Engineer: The target is a Tn5 transposase dimerisation domain-containing protein from a Bacteriovoracaceae bacterium, possibly just one domain of it.

Its sequence: MIWPTKKYLHGLTSIYLKHFQRRVVMIYLFSVIAWRIYYVKHLAEAAPDEDSSLSFSEEESLVLKIENKISDDQRITIREALRFVAKMGGFNGRKSDGEPGTVSIWRGLIKLEAKVEMFRYLKEKYQF

The starting minibinder, 63 residues long: MNEQDPEKFEEIFSAFIESGNPEEGIDLFLEELEKNFGPEVADIFKIAFEILFDLLEEEEEEQ

The predicted pose of the binder on its target:
């Protein structure tokens, strides 16, 4: 799902121009994340076997593959990617376990994005 | 495209975040989400805001 760039820029600009309120900025950011969780869960139910690139960036997919010892040239599905994210957030991932819940996905996404941010920092710092 | 109409979400979200005091508008926002997208969407956002306010409460105790 493509987020409306105009809405994102307008929301952040409006908050900054009026005054910086940490609570309002955090409400905005958490809302963006909440919508993403819904969308990825929906795709995992509707199109679980599609490529993870429909919901995850190349960098996010790379981190998930590294964490799960999957070769870079091997594709992962949306369902697999979501379960890998949830596992980072505390989901056990046994075959008998159902689908991951919102809390484990939330926690996993936070950890995933932190790892992606570190990867971008190292890439830029060491210019590789 | 069906029940995940991005234009409808943007409309509801804009009314919420641009309301002048979005923190006070959370309950109405959750009600509008449930009405237009169902209880699962509303519950995901409710969980997100619960996590957020727990974090903000912890920070206030550290100050």
């Amino acid at each position: 799902m493509i987020w409306p760039t105009k809405k994102y820029l307008h929301g952040l600009t409006s908050i900054y121009l009026k005054h910086f309120q940490r609570r309002v900025v955090m409400i905005y950011l958490f809302s963006v994340i909440a919508w993403r969780i819904y969308y990825v869960k929906h795709l995992a139910e509707a199109a679980p076997d599609e490529d993870s690139s429909l919901s995850f960036s190349e960098e996010e997919s790379l981190v998930l593959k590294i964490e799960n010892k999957i070769s870079d040239d091997q594709r992962i599905t949306i369902r697999e990617a979501l379960r890998f994210v949830a596992k980072m957030g505390g989901f056990n991932g046994r075959k008998s376990d159902g689908e991951p819940g919102t809390v484990s996905i939330w926690r996993g996404l936070i950890k995933l994005e932190a790892k992606v941010e570190m990867f971008r920092y190292l890439k830029e710092k060491y210019q590789f | 495209m069906n029940e995940q109409d991005p234009e409808k979400f943007e409309e509801i979200f804009s009314a919420f975040i641009e309301s002048g005091n979005p923190e006070e508008g959370i309950d109405l926002f959750l009600e509008e989400l449930e009405k237009n997208f169902g209880p699962e969407v509303a519950d995901i956002f409710k969980i997100a805001f619960e996590i957020l306010f727990d974090l903000l409460e912890e920070e206030e105790e550290e100050q």

What is the site like?

Analyst: It is a helical, largely hydrophobic surface that includes target I27, Y28, F30, W35, Y38 and W106, flanked by the charged R22, R23, K41 and E45. Every structure and binding effect here is computed, not measured.

Engineer: The starting design is the running best. What does F49E do, in binder helix 3?

Analyst: It is computed to be very unfavorable. F49 only grazes target I27 and S31, yet the variant has no reliable pose. A charge beside this nonpolar surface is probably costly.

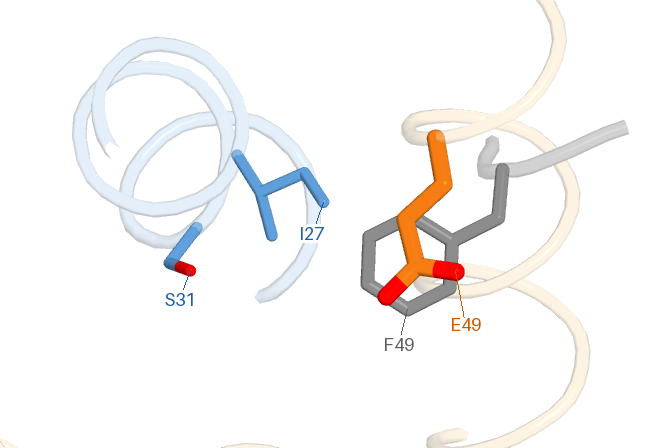
F49E near target I27 and S31, with the old side chain gray, the new one orange and target residues blue. Dashes in these pictures mark polar contacts in a single prediction; some don't hold up in repeat predictions, and the text doesn't count them.

Engineer: And I44Y, on the same helix?

Analyst: Predicted affinity is much lower. I44 nestles among target A34, I37, Y38 and T102, whereas tyrosine leaves the binder's placement uncertain. Its ring may be too large for that space.

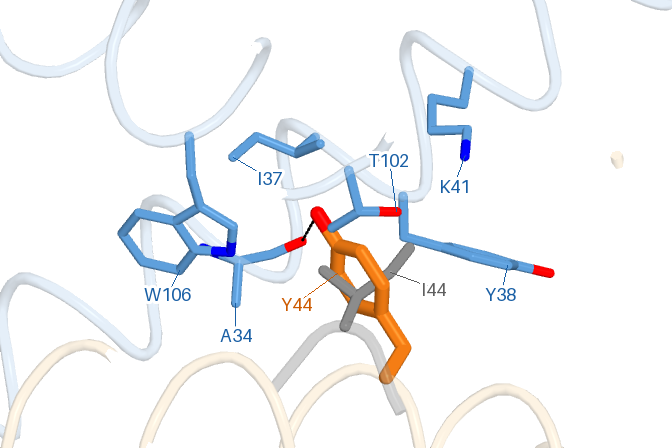
I44Y with target A34, I37, Y38 and T102.

Engineer: What about F13V, in helix 1?

Analyst: The predicted effect is strongly negative. F13 lies against target Y28 and S31, and with valine no convincing pose emerges. The short, branched side chain presumably cannot fill the ring's place.

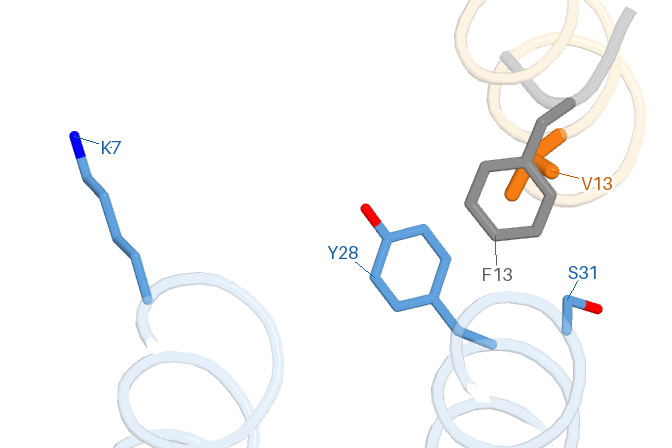
F13V with target K7, Y28 and S31.

Engineer: And F13W?

Analyst: It is predicted to be damaging, though less so than valine, and the pose is again uncertain. With smaller and larger residues both losing, the space by target Y28 and S31 seems suited to phenylalanine's size.

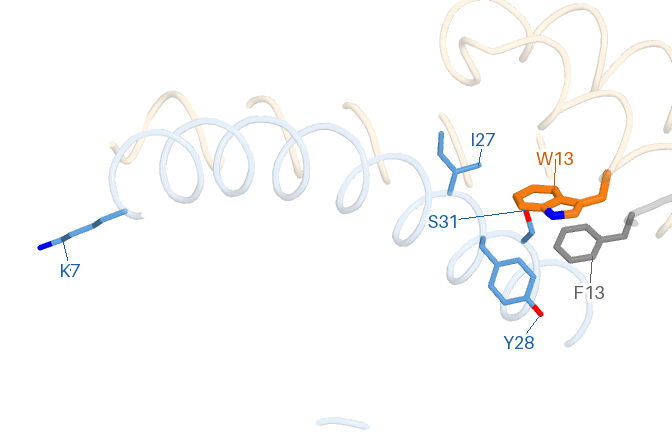
F13W with target K7, I27, Y28 and S31.

Engineer: How does P6L fare, earlier in that helix?

Analyst: It is predicted to be tolerated, with no real gain, so it is not kept. Neither residue steadily touches the target, but the pose shifts. Among the changes, binder M1 and F37 reach target W35, while binder F13 leaves target S31 and binder I51 leaves target F30. Gains and losses may cancel.

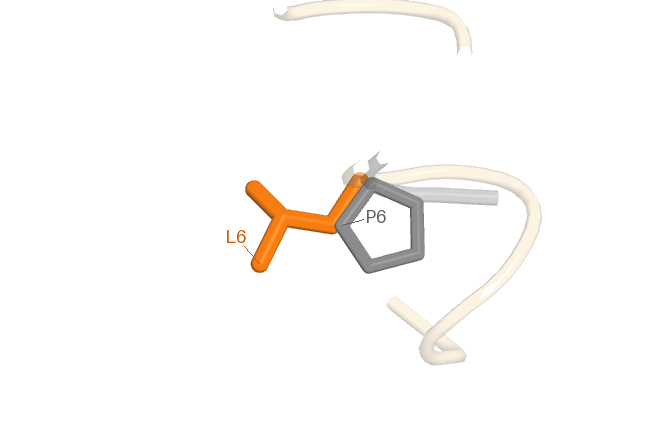
P6L, with the old binder laid onto the new pose and no target residue near enough to draw.

Engineer: What comes of L52Y, in helix 3?

Analyst: The modelled interaction gets weaker. L52 fits against target M26, I27 and F30, while the variant cannot be placed reliably. A rigid ring with a hydroxyl probably suits that greasy patch poorly.

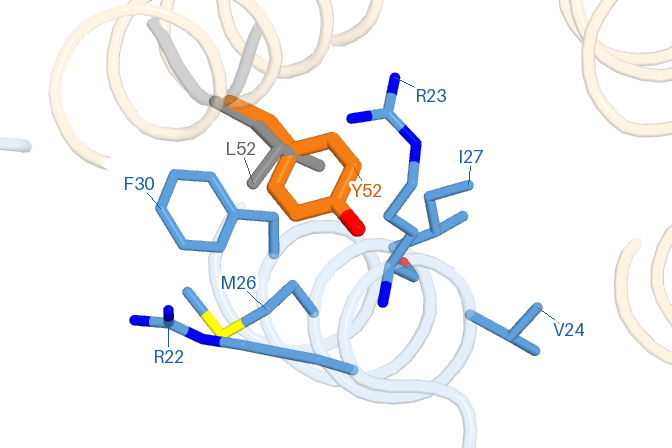
L52Y laid onto the earlier pose, near target R23, M26, I27 and F30.

Engineer: And F9N, in helix 1?

Analyst: It is computed to be highly unfavorable. F9 rests on target W35, and asparagine yields no dependable pose. A small polar amide is likely a poor substitute for contact between aromatic rings.

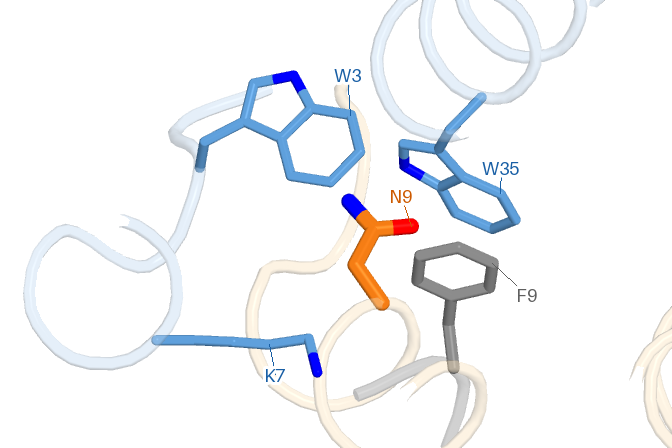
F9N laid onto the earlier pose, near target W3, K7 and W35.

Engineer: What does F49Q do?

Analyst: Predicted affinity is lower, though the drop is smaller than with glutamate. The light touch on target I27 and S31 gives way to an uncertain pose. Glutamine is neutral, so losing the hydrophobic ring seems costly in itself, perhaps to the binder's own fold.

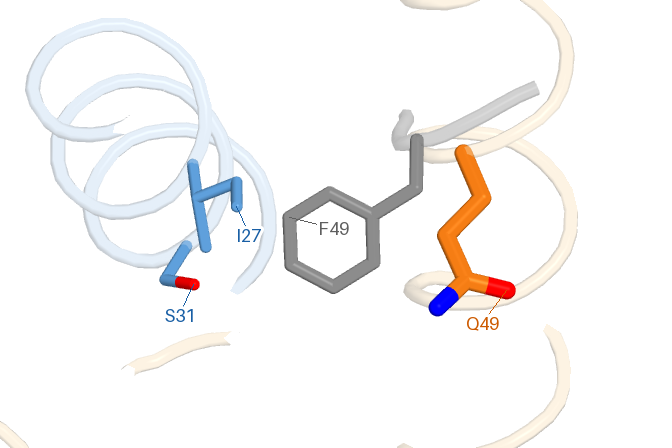
F49Q with target I27 and S31.

Engineer: How about I51M, in helix 3?

Analyst: The predicted effect is positive, and this becomes the running best. I51 touches target F30 and W106; methionine keeps only W106, and binder L55 also loses target F30. The flexible chain may fit the tryptophan better, but the contacts alone don't explain the gain.

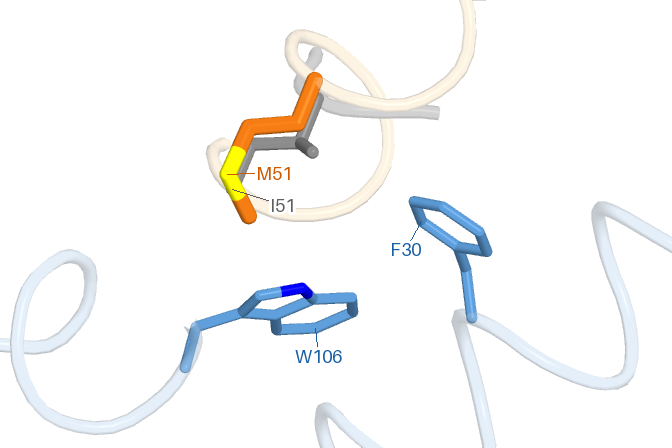
I51M with target F30 and W106.

Engineer: With M51 in place, what does the loop replacement Q4L do?

Analyst: It is computed to be unfavorable. In the running best, Q4 lies against target Y38, Y39 and H42. Leucine keeps the tyrosines but trades H42 for W35. The polar amide may suit that histidine and tyrosine patch better.

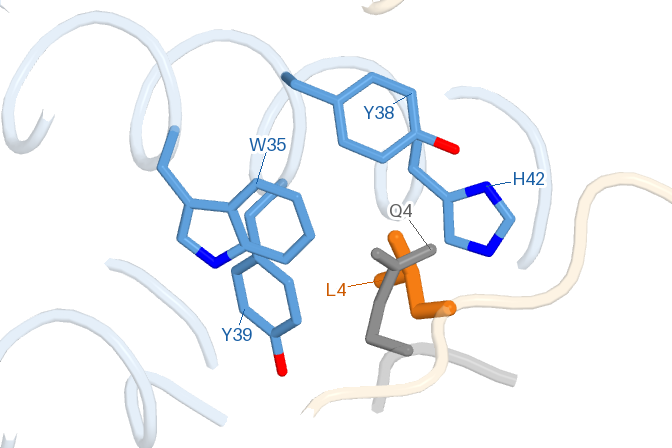
Q4L with target W35, Y38, Y39 and H42.

Engineer: And F45L, in helix 3?

Analyst: The modelled interaction gets weaker at this step. F45 covers target S31, A34 and W35, but leucine misses W35. Binder M1, D5 and P6 gain contacts with target L43, W35 and Y39 respectively, apparently without making up for the ring.

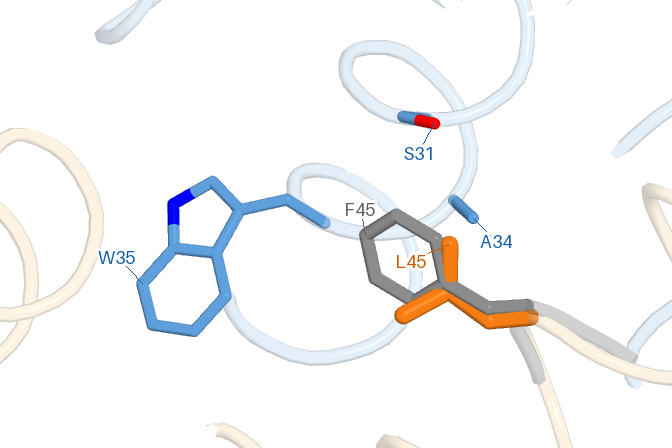
F45L with target S31, A34 and W35.

Engineer: What about Q4F?

Analyst: It is predicted to be severely damaging. Like leucine, phenylalanine keeps target Y38 and Y39 and swaps H42 for W35; binder F53 also reaches target I27. Greater bulk may aggravate a poor fit for hydrophobic residues here.

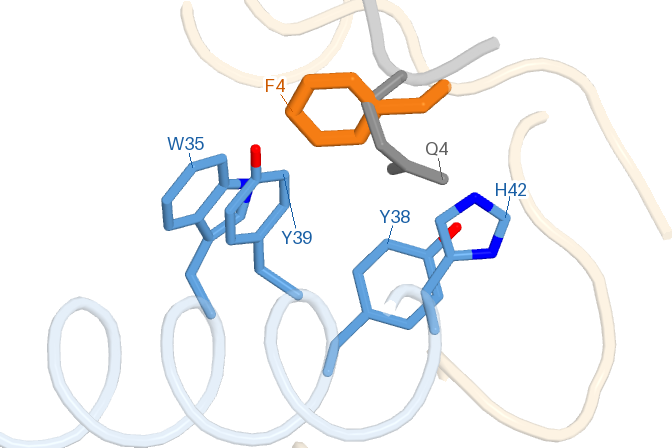
Q4F with target W35, Y38, Y39 and H42.

Engineer: How does V41A fare, in helix 3?

Analyst: It is predicted to be advantageous, and joins I51M in the running best. Alanine keeps valine's contact with target Y38, and binder F37 now reaches that ring too. The smaller side chain plausibly lets its neighbor settle closer.

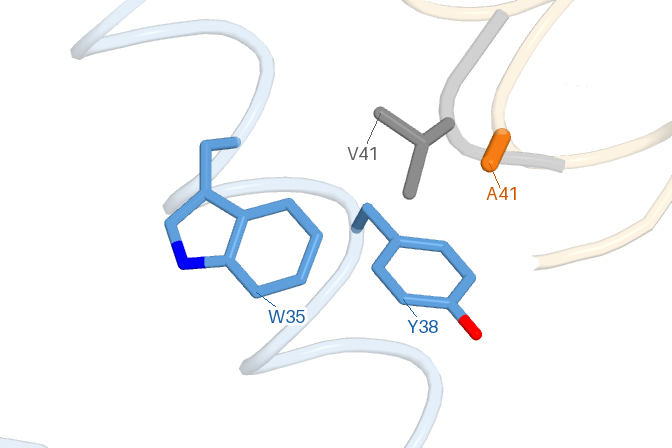
V41A with target W35 and Y38.

Engineer: On that design, what does G20K do, in a loop?

Analyst: Predicted affinity is about the same, so glycine stays. G20 brushes target F20, and lysine brushes target H19 instead. Binder I17 gains target I15, and binder S19 makes a backbone hydrogen bond to target H19, with no evident net benefit.

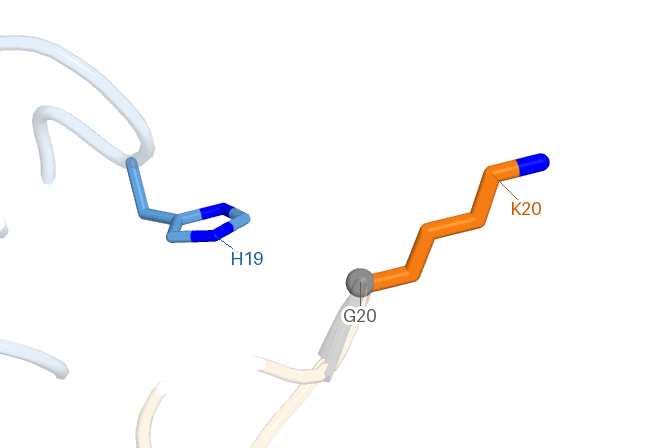
G20K near target H19, with the old binder laid onto the new pose.

Engineer: And L52A?

Analyst: The modelled interaction gets much weaker. Of target M26, I27 and F30, alanine retains only F30. Binder F49 and F53 pick up target I27, and binder M51 reaches target F30, but they probably cannot fill the gap leucine leaves.

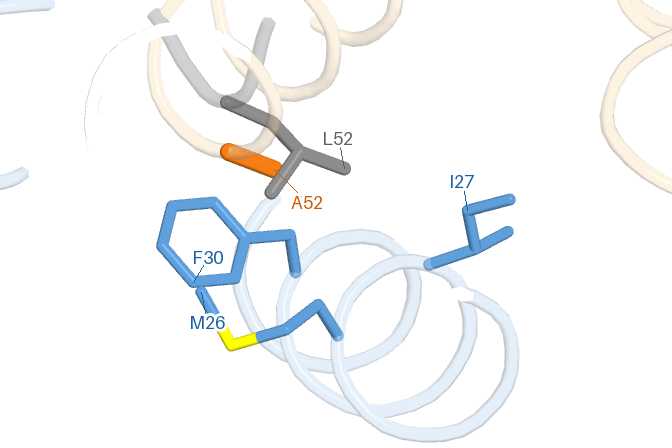
L52A with target M26, I27 and F30.

Engineer: What about its neighbor, F53M?

Analyst: The predicted effect is sharply negative. F53 only skims target R23, yet the variant has no trustworthy pose. So slight a contact doesn't explain the loss; the ring may support the binder's own helices.

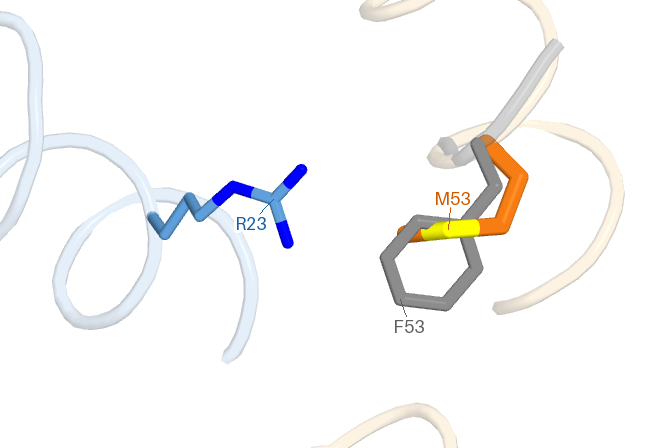
F53M with target R23.

Engineer: Which design is best overall?

Analyst: The one carrying I51M+V41A, with a confidently modelled interface and much higher predicted affinity than the start.

Its sequence: MNEQDPEKFEEIFSAFIESGNPEEGIDLFLEELEKNFGPEAADIFKIAFEMLFDLLEEEEEEQ

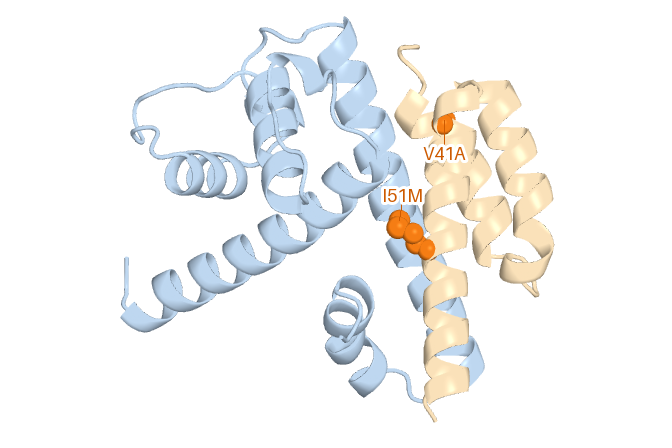
The final complex, with the target pale blue, the binder pale orange and the side chains changed by I51M+V41A as orange spheres.

Engineer: So what does this target want from a binder?

Analyst: The predictions favor a hydrophobic face with closely matched side chain sizes. They prefer phenylalanine at binder positions 9 and 45, against target W35, and at 13, against target Y28. Aliphatic residues suit helix 3: isoleucine at 44 by target A34, I37 and Y38, leucine at 52 across target M26, I27 and F30, methionine at 51 on target W106, and a small alanine at 41 beside target Y38. Binder E23, E40 and E59 form modelled salt bridges with target R23, K41 and R22 respectively, though no step tests them.

The predictions disfavor tyrosine at binder positions 44 and 52, shrinking L52, resizing F13, and leucine or phenylalanine in place of Q4. They also favor keeping binder F49 and F53: a residue that hardly meets the target is not necessarily free to change.